# Interface mutations in a minibinder against a Rhizobium/Agrobacterium toxin

Target, a toxin from the Rhizobium/Agrobacterium group (possibly a single domain of it): MKRLIVSPRAARDIDGIFDYTEEQWGLDQAITYTLGLKSSLQEICEGGRRGRKIPQLTKAYLIVTYQSHYLVYRETRQAIVLIRILHQRMNIGRHL

Starting minibinder, 81 residues: MSREERLRSILEKAKALLEASGGKPFSEAQKREALRIISEHRKAAPGSESIEKVLKKPPYAYVDAEDLKEFVERLEAALAQ

Predicted complex (target, then binder):
Amino acid sequence: MKRLIVSPRAARDIDGIFDYTEEQWGLDQAITYTLGLKSSLQEICEGGRRGRKIPQLTKAYLIVTYQSHYLVYRETRQAIVLIRILHQRMNIGRHL
Amino acid sequence: MSREERLRSILEKAKALLEASGGKPFSEAQKREALRIISEHRKAAPGSESIEKVLKKPPYAYVDAEDLKEFVERLEAALAQ
Repeated sequence: MKRLIVSPRAARDIDGIFDYTEEQWGLDQAITYTLGLKSSLQEICEGGRRGRKIPQLTKAYLIVTYQSHYLVYRETRQAIVLIRILHQRMNIGRHL
Repeated sequence: MSREERLRSILEKAKALLEASGGKPFSEAQKREALRIISEHRKAAPGSESIEKVLKKPPYAYVDAEDLKEFVERLEAALAQ
């Protein structure tokens, strides 16, 4: 099982998603969404799920879709490094 | 209610949740309550970088007992200043 490293920017992305979801649909929905996000990250760290490559980028980033968001990460032998969490409507190249 | 009174109330809720867990991993209901406590704290103390940094590292850290114990320790220290 690989450890999870969350970049400072990805941590801010998570906070923003929590706050936006709470504002739009309430605290219980924000909690549910955040716990589902955690479960998806745990599956990636355990090797139960693997993202797809982004062919347009020179960096070796991987993407997993969780509901309305892309989880953008890179993988080392020891770790999963979460880079960003981006809404699916965003242009990935402009935000990486 | 003063900001300090709000923070002490949040601290007592967090301690109560830790006591109820008895040192065991949180149930799903306890994880939800921990996130409610953390959300309440973020609203009461916007811009508290030391406590907010602990809350944000790792992003789901404060959904289980060990994470909430760290939150309690840092909040106690902040209130003791």

The site was a largely helical surface on which hydrophobic target residues, including I14, F18, L27, I31 and L35, lay alongside acidic D15, D19, E22 and D28 and basic K38. The starting binder met it through helix 2, from K31 to K43, and through P59 and Y60 of helix 4. All structures and binding outcomes here were computed, and none was measured. Each step was built on, and compared with, the best design up to that point, termed the current lead.

## Helix 2 and the acidic side of the site

Step 1 introduced R36→L, which by the model's reckoning gave a far weaker binder than the starting design. In helix 2, the arginine had rested against target L27 and formed a salt bridge with target D28. No reliable pose emerged for the variant. Leucine keeps a hydrocarbon surface but has no charge, so loss of the salt bridge was a plausible cause.

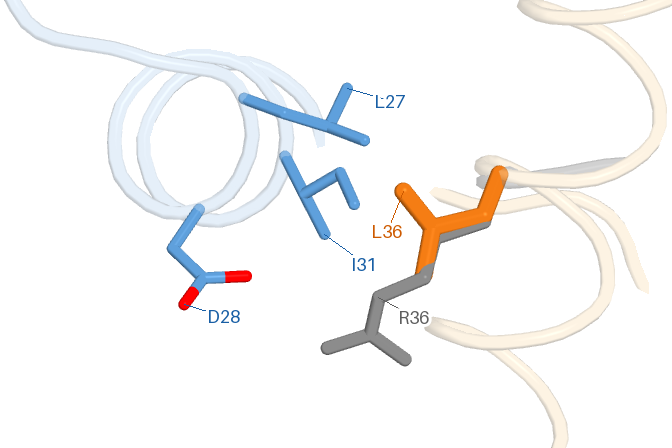
Binder R36→L overlaid on the earlier pose, with the old side chain in gray, the new one in orange and target L27, D28 and I31 in blue. Here and below, any dashes link polar atoms that lie close in one sampled model; a bond that most other predictions lack is treated as absent in the text.

The R36→H/K43→S mutant of step 2 was expected to bind much less avidly than the current lead. Binder R36 and K43 had paired with target D28 and E22, respectively, and the mutant could not be placed with confidence. Histidine is shorter than arginine and mostly neutral, while serine is small and uncharged, so probably neither could sustain the pairing.

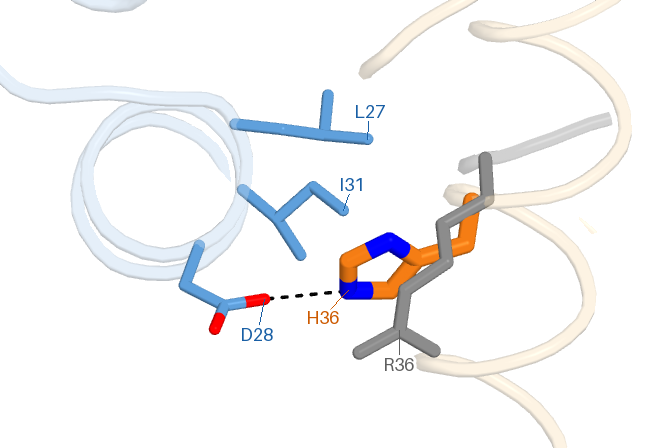
Binder R36→H beside target L27, D28 and I31.

Checked in silico at step 3, E28→L/R36→L looked like a major downgrade. Binder E28, in helix 2, had only grazed target L35, whereas binder R36 had engaged target L27 and D28. The pose was uncertain. R36→L alone had already incurred a large penalty, and the added leucine did not rescue it.

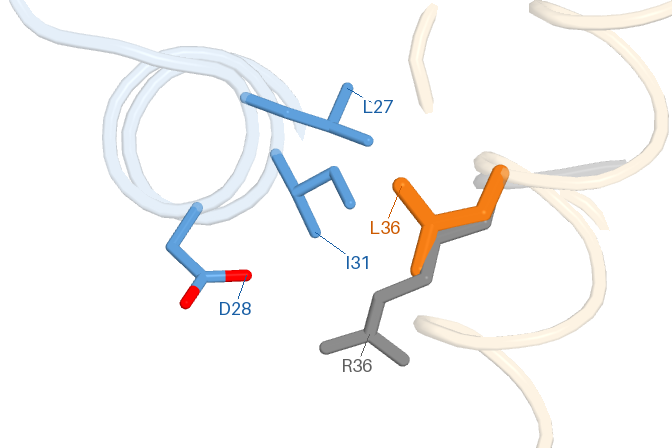
Binder R36→L superimposed on the earlier pose, with target L27, D28 and I31.

In step 4, R42→I/K43→T left predicted affinity greatly diminished versus the current lead. The original helix 2 residues had formed salt bridges with target D19 and E22, and no dependable pose was obtained without them. Both replacements are uncharged and β-branched, so lost charge pairing and a less stable helix were both possible explanations.

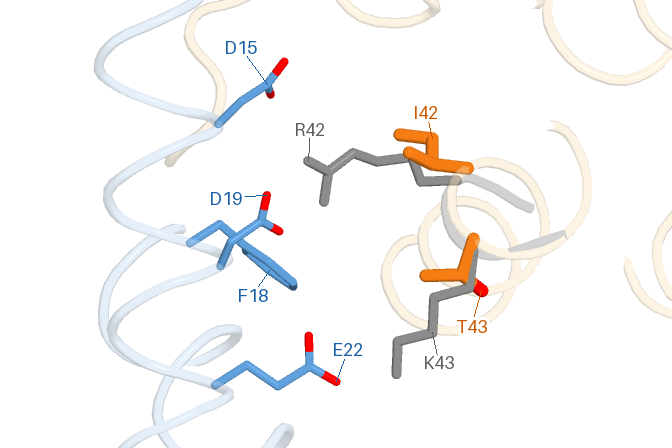
Binder R42→I/K43→T overlaid on the earlier pose, near target D15, F18, D19 and E22.

After R32→M/Y60→D in step 5, the binder was predicted to hold on about as tightly as the current lead, which was kept. Methionine preserved the contact of binder R32 with target I31 but gave up its salt bridge to target D28 and its hydrogen bonds to the D28 backbone and target T32. In helix 4, aspartate lost the tyrosine's contact with target L4. The pose shifted, and binder L35 parted from target L35. New contacts may have compensated: backbone hydrogen bonds linked binder E52 and L55 to target D15 and K38, respectively, and binder Y62 met target L35.

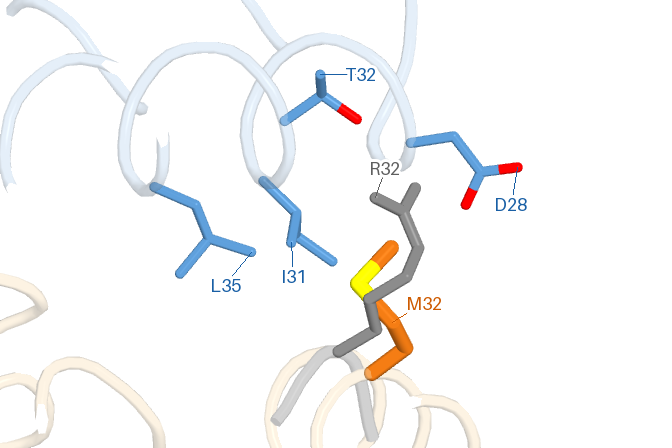
Binder R32→M with target D28, I31, T32 and L35.

In step 6, R42→E within helix 2 strongly disfavored modelled binding. The arginine had paired with target D19, and the variant had no trustworthy pose. Reversing the charge would both remove that attraction and bring a carboxylate toward an acidic surface, which likely accounted for the result.

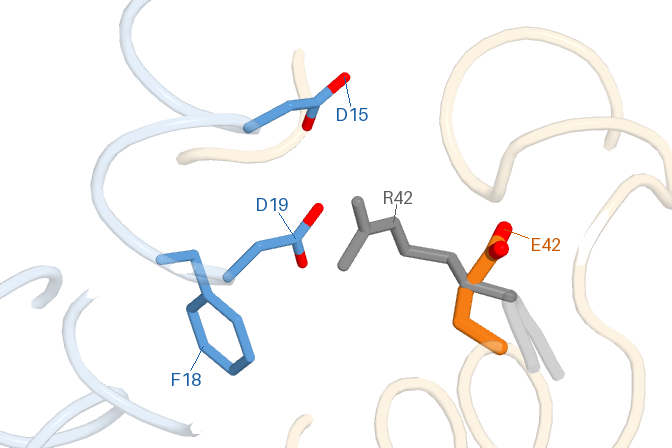
Binder R42→E near target D15, F18 and D19.

The model judged the L35→H variant of step 7 a much weaker binder than the current lead. Binder L35, in helix 2, had nestled against target I31 and L35. Although the variant could not be positioned reliably, a polar imidazole ring presumably suited this aliphatic patch poorly.

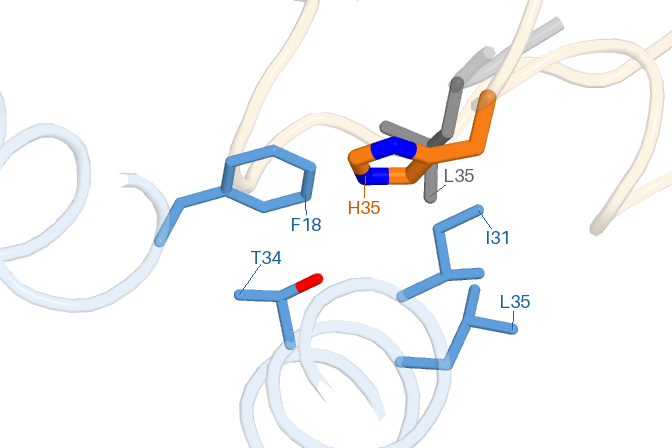
Binder L35→H among target F18, I31, T34 and L35.

The R32→E/S39→D mutant of step 8 was expected to bind less avidly than the current lead, still the starting design. Binder R32 had engaged target D28, I31 and T32, while binder S39, further along helix 2, lay against target F18. The new pose was uncertain. Glutamate may have been repelled by target D28, and aspartate may have been costly to bury beside an aromatic ring, but the effects were not separated.

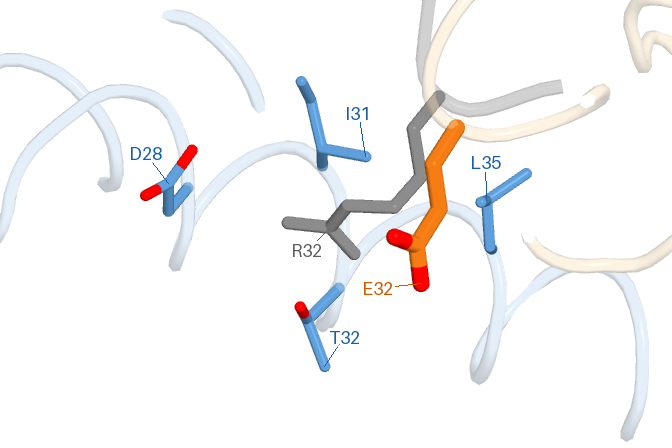
Binder R32→E beside target D28, I31, T32 and L35.

## Helix 4 and the preceding loop

Evaluated computationally at step 9, K56→N looked like a substantial upgrade, and the variant became the current lead. Neither lysine nor asparagine at this loop position contacted the target persistently. The pose shifted, however, bringing binder R42 against target D15 and binder P58 against target V6 and I14. Any benefit therefore seemed indirect, and the contacts did not reveal why the binder moved.

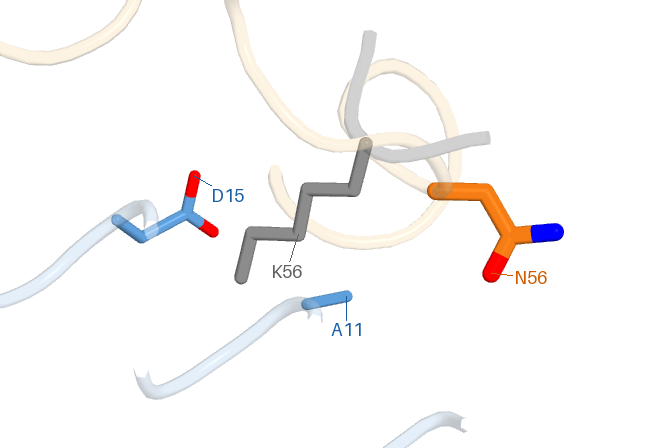
Binder K56→N with target A11 and D15.

At step 10, P58→E sharply diminished computed affinity versus the current lead. The loop proline had leaned on target V6 and I14, whereas glutamate found no lasting partner. The binder shifted, and its R42 no longer lay against target D15. A flexible, charged side chain was probably a poor substitute for a compact ring on this nonpolar patch.

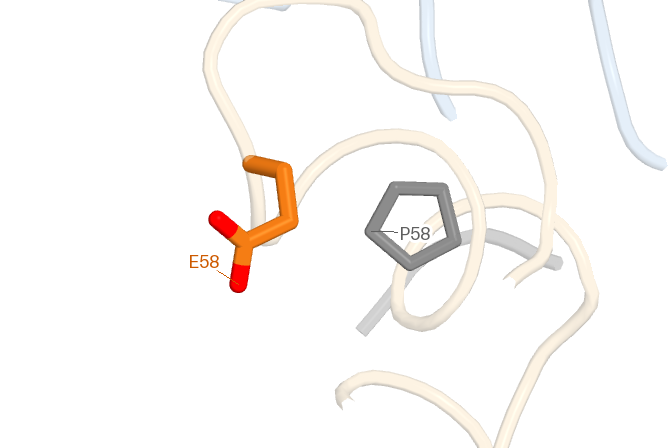
Binder P58→E, with the old binder overlaid on the new pose and no target residue near enough to draw.

After P59→V/V63→D in step 11, the binder was predicted to grip the target far more tightly, and both helix 4 mutations joined K56→N in the current lead. Binder P59 had by then come to rest on target F18; valine kept that contact and added a backbone hydrogen bond to target D15, plausibly because it has the amide hydrogen that proline lacks. Aspartate at binder position 63 retained the former valine's contacts with target L35 and K38 and formed a salt bridge with the lysine.

Nearby, binder Y60 gained contact with target T34 and a backbone hydrogen bond to target K38. Binder R42 lost a salt bridge to target D15, and binder P58 left target V6. Neither mutation was tested alone, so the credit belonged to the pair.

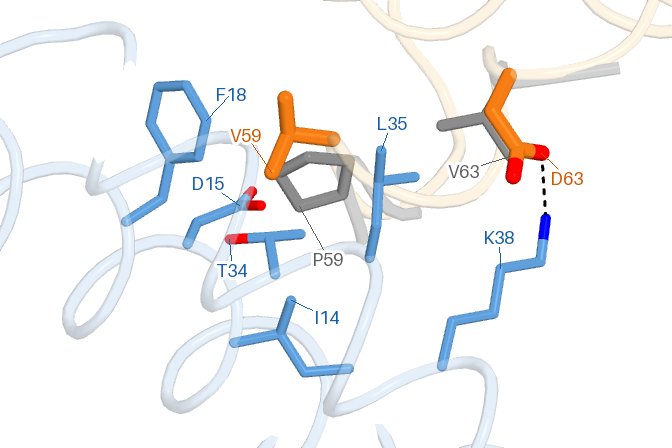
Binder P59→V/V63→D with target I14, D15, F18, T34, L35 and K38.

In step 12, P58→V/A61→E heavily disfavored predicted binding. Binder P58 had sat against target A11 and I14; in a shifted pose, valine instead made a backbone hydrogen bond to target K38. Binder A61, in helix 4, had only brushed that lysine, and glutamate made no stable contact. Binder N56, Y60 and Y62 reached target A11, V6 and Q42, respectively, but binder V59 lost target D15 and F18, and Y60 lost target T34. The proline may have helped hold this segment in register, although the glutamate could also have displaced it.

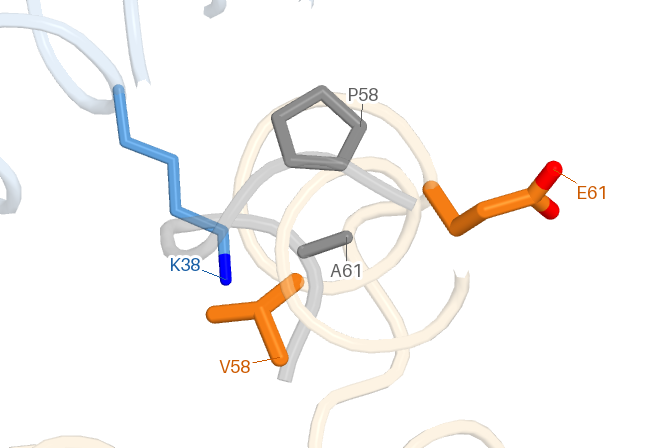
Binder P58→V/A61→E near target K38, with the old binder superimposed on the new pose.

## Across helices 2 and 4

By the model's estimate, the R36→W/R42→F variant of step 13 was a far weaker binder than the current lead. Tryptophan covered target L27, D28 and I31 without the arginine's salt bridge to D28. Phenylalanine gave up the pairing with target D19 and found no consistent partner. Binder K31 gained contact with target L35, but binder S39 lost target F18, and binder P58 lost target A11 and I14. Aromatic bulk apparently could not stand in for charge pairing.

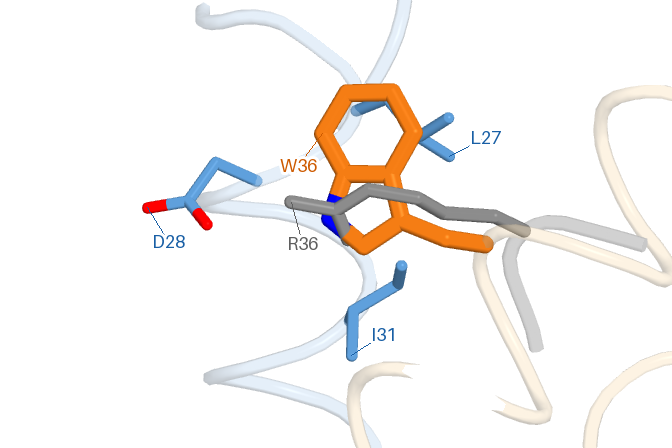
Binder R36→W beside target L27, D28 and I31.

The N56→K/Y60→L mutant of step 14 was expected to bind more avidly than the current lead, and replaced it. Binder position 56 returned to lysine, still without a persistent contact. In helix 4, leucine kept the tyrosine's contacts with target I14, L37 and K38, including the backbone hydrogen bond to K38, but did not reach target T34 or L41. Binder K31 gained contact with target L35. The smaller aliphatic side chain may have fitted better, although the contacts did not clearly explain the gain and leucine was not tested alone.

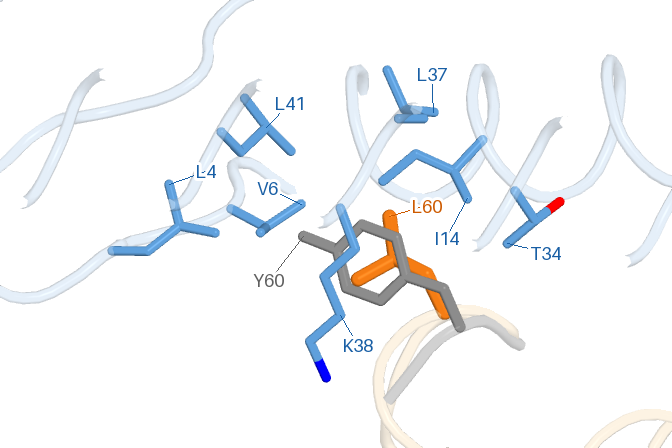
Binder Y60→L among target L4, V6, I14, T34, L37, K38 and L41.

Assessed in silico at step 15, L35→A looked like a severe downgrade. The binder's leucine had spanned target I31 and L35, whereas alanine reached only I31, and binder D63 also lost touch with target L35. Since alanine suits helices well, the missing hydrophobic bulk was the likelier cause.

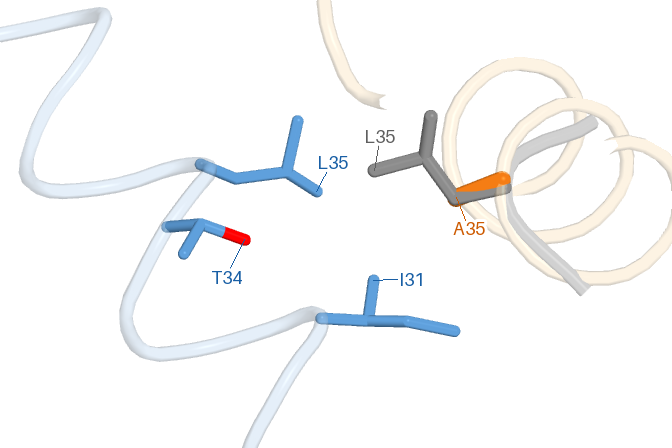
Binder L35→A with target I31, T34 and L35.

In step 16, R42→Q/K43→L left predicted affinity far below that of the current lead. Binder R42 had lain against target D15 and paired with target D19; glutamine only skimmed these residues and target F18. Leucine replaced the lysine's salt bridge to target E22 with a glancing contact. A new hydrogen bond from binder S39 to target E22 apparently did not offset the lost charges.

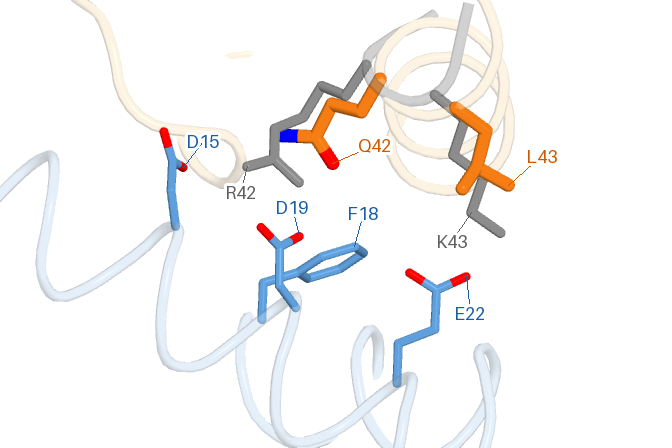
Binder R42→Q/K43→L near target D15, F18, D19 and E22.

## The interface as a whole

The best design overall was that of step 14: MSREERLRSILEKAKALLEASGGKPFSEAQKREALRIISEHRKAAPGSESIEKVLKKPVLAYDDAEDLKEFVERLEAALAQ

It differed from the start by P59→V/Y60→L/V63→D and was predicted to bind far better, with a confidently modelled interface.

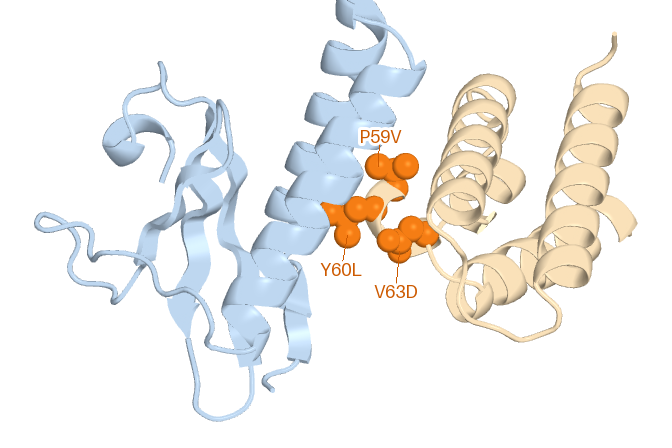
The final complex, with the target in pale blue, the binder in pale orange and side chains that differ from the start as orange spheres.

Along binder helix 2, the predictions favored long, positively charged side chains at R36, R42 and K43, facing target D28, D19 and E22. Every variant that replaced any of them fared much worse, although K43 was never changed alone. They also favored a sizeable aliphatic residue at binder position 35, against target I31 and L35, where neither histidine nor alanine served. Binder R32 appeared more tolerant, since methionine was accommodated alongside Y60→D.

In the binder's loop and helix 4, the favored combination was P58 against target A11 and I14, V59 against target F18 with a backbone hydrogen bond to target D15, L60 against target I14, L37 and K38, and acidic D63 paired with target K38. Asparagine at binder position 56 helped in one background but was absent from the best design. The predictions argued against replacing binder P58, placing carboxylates opposite the target's acidic residues, or trading the salt bridges of binder R36, R42 and K43 for hydrophobic bulk.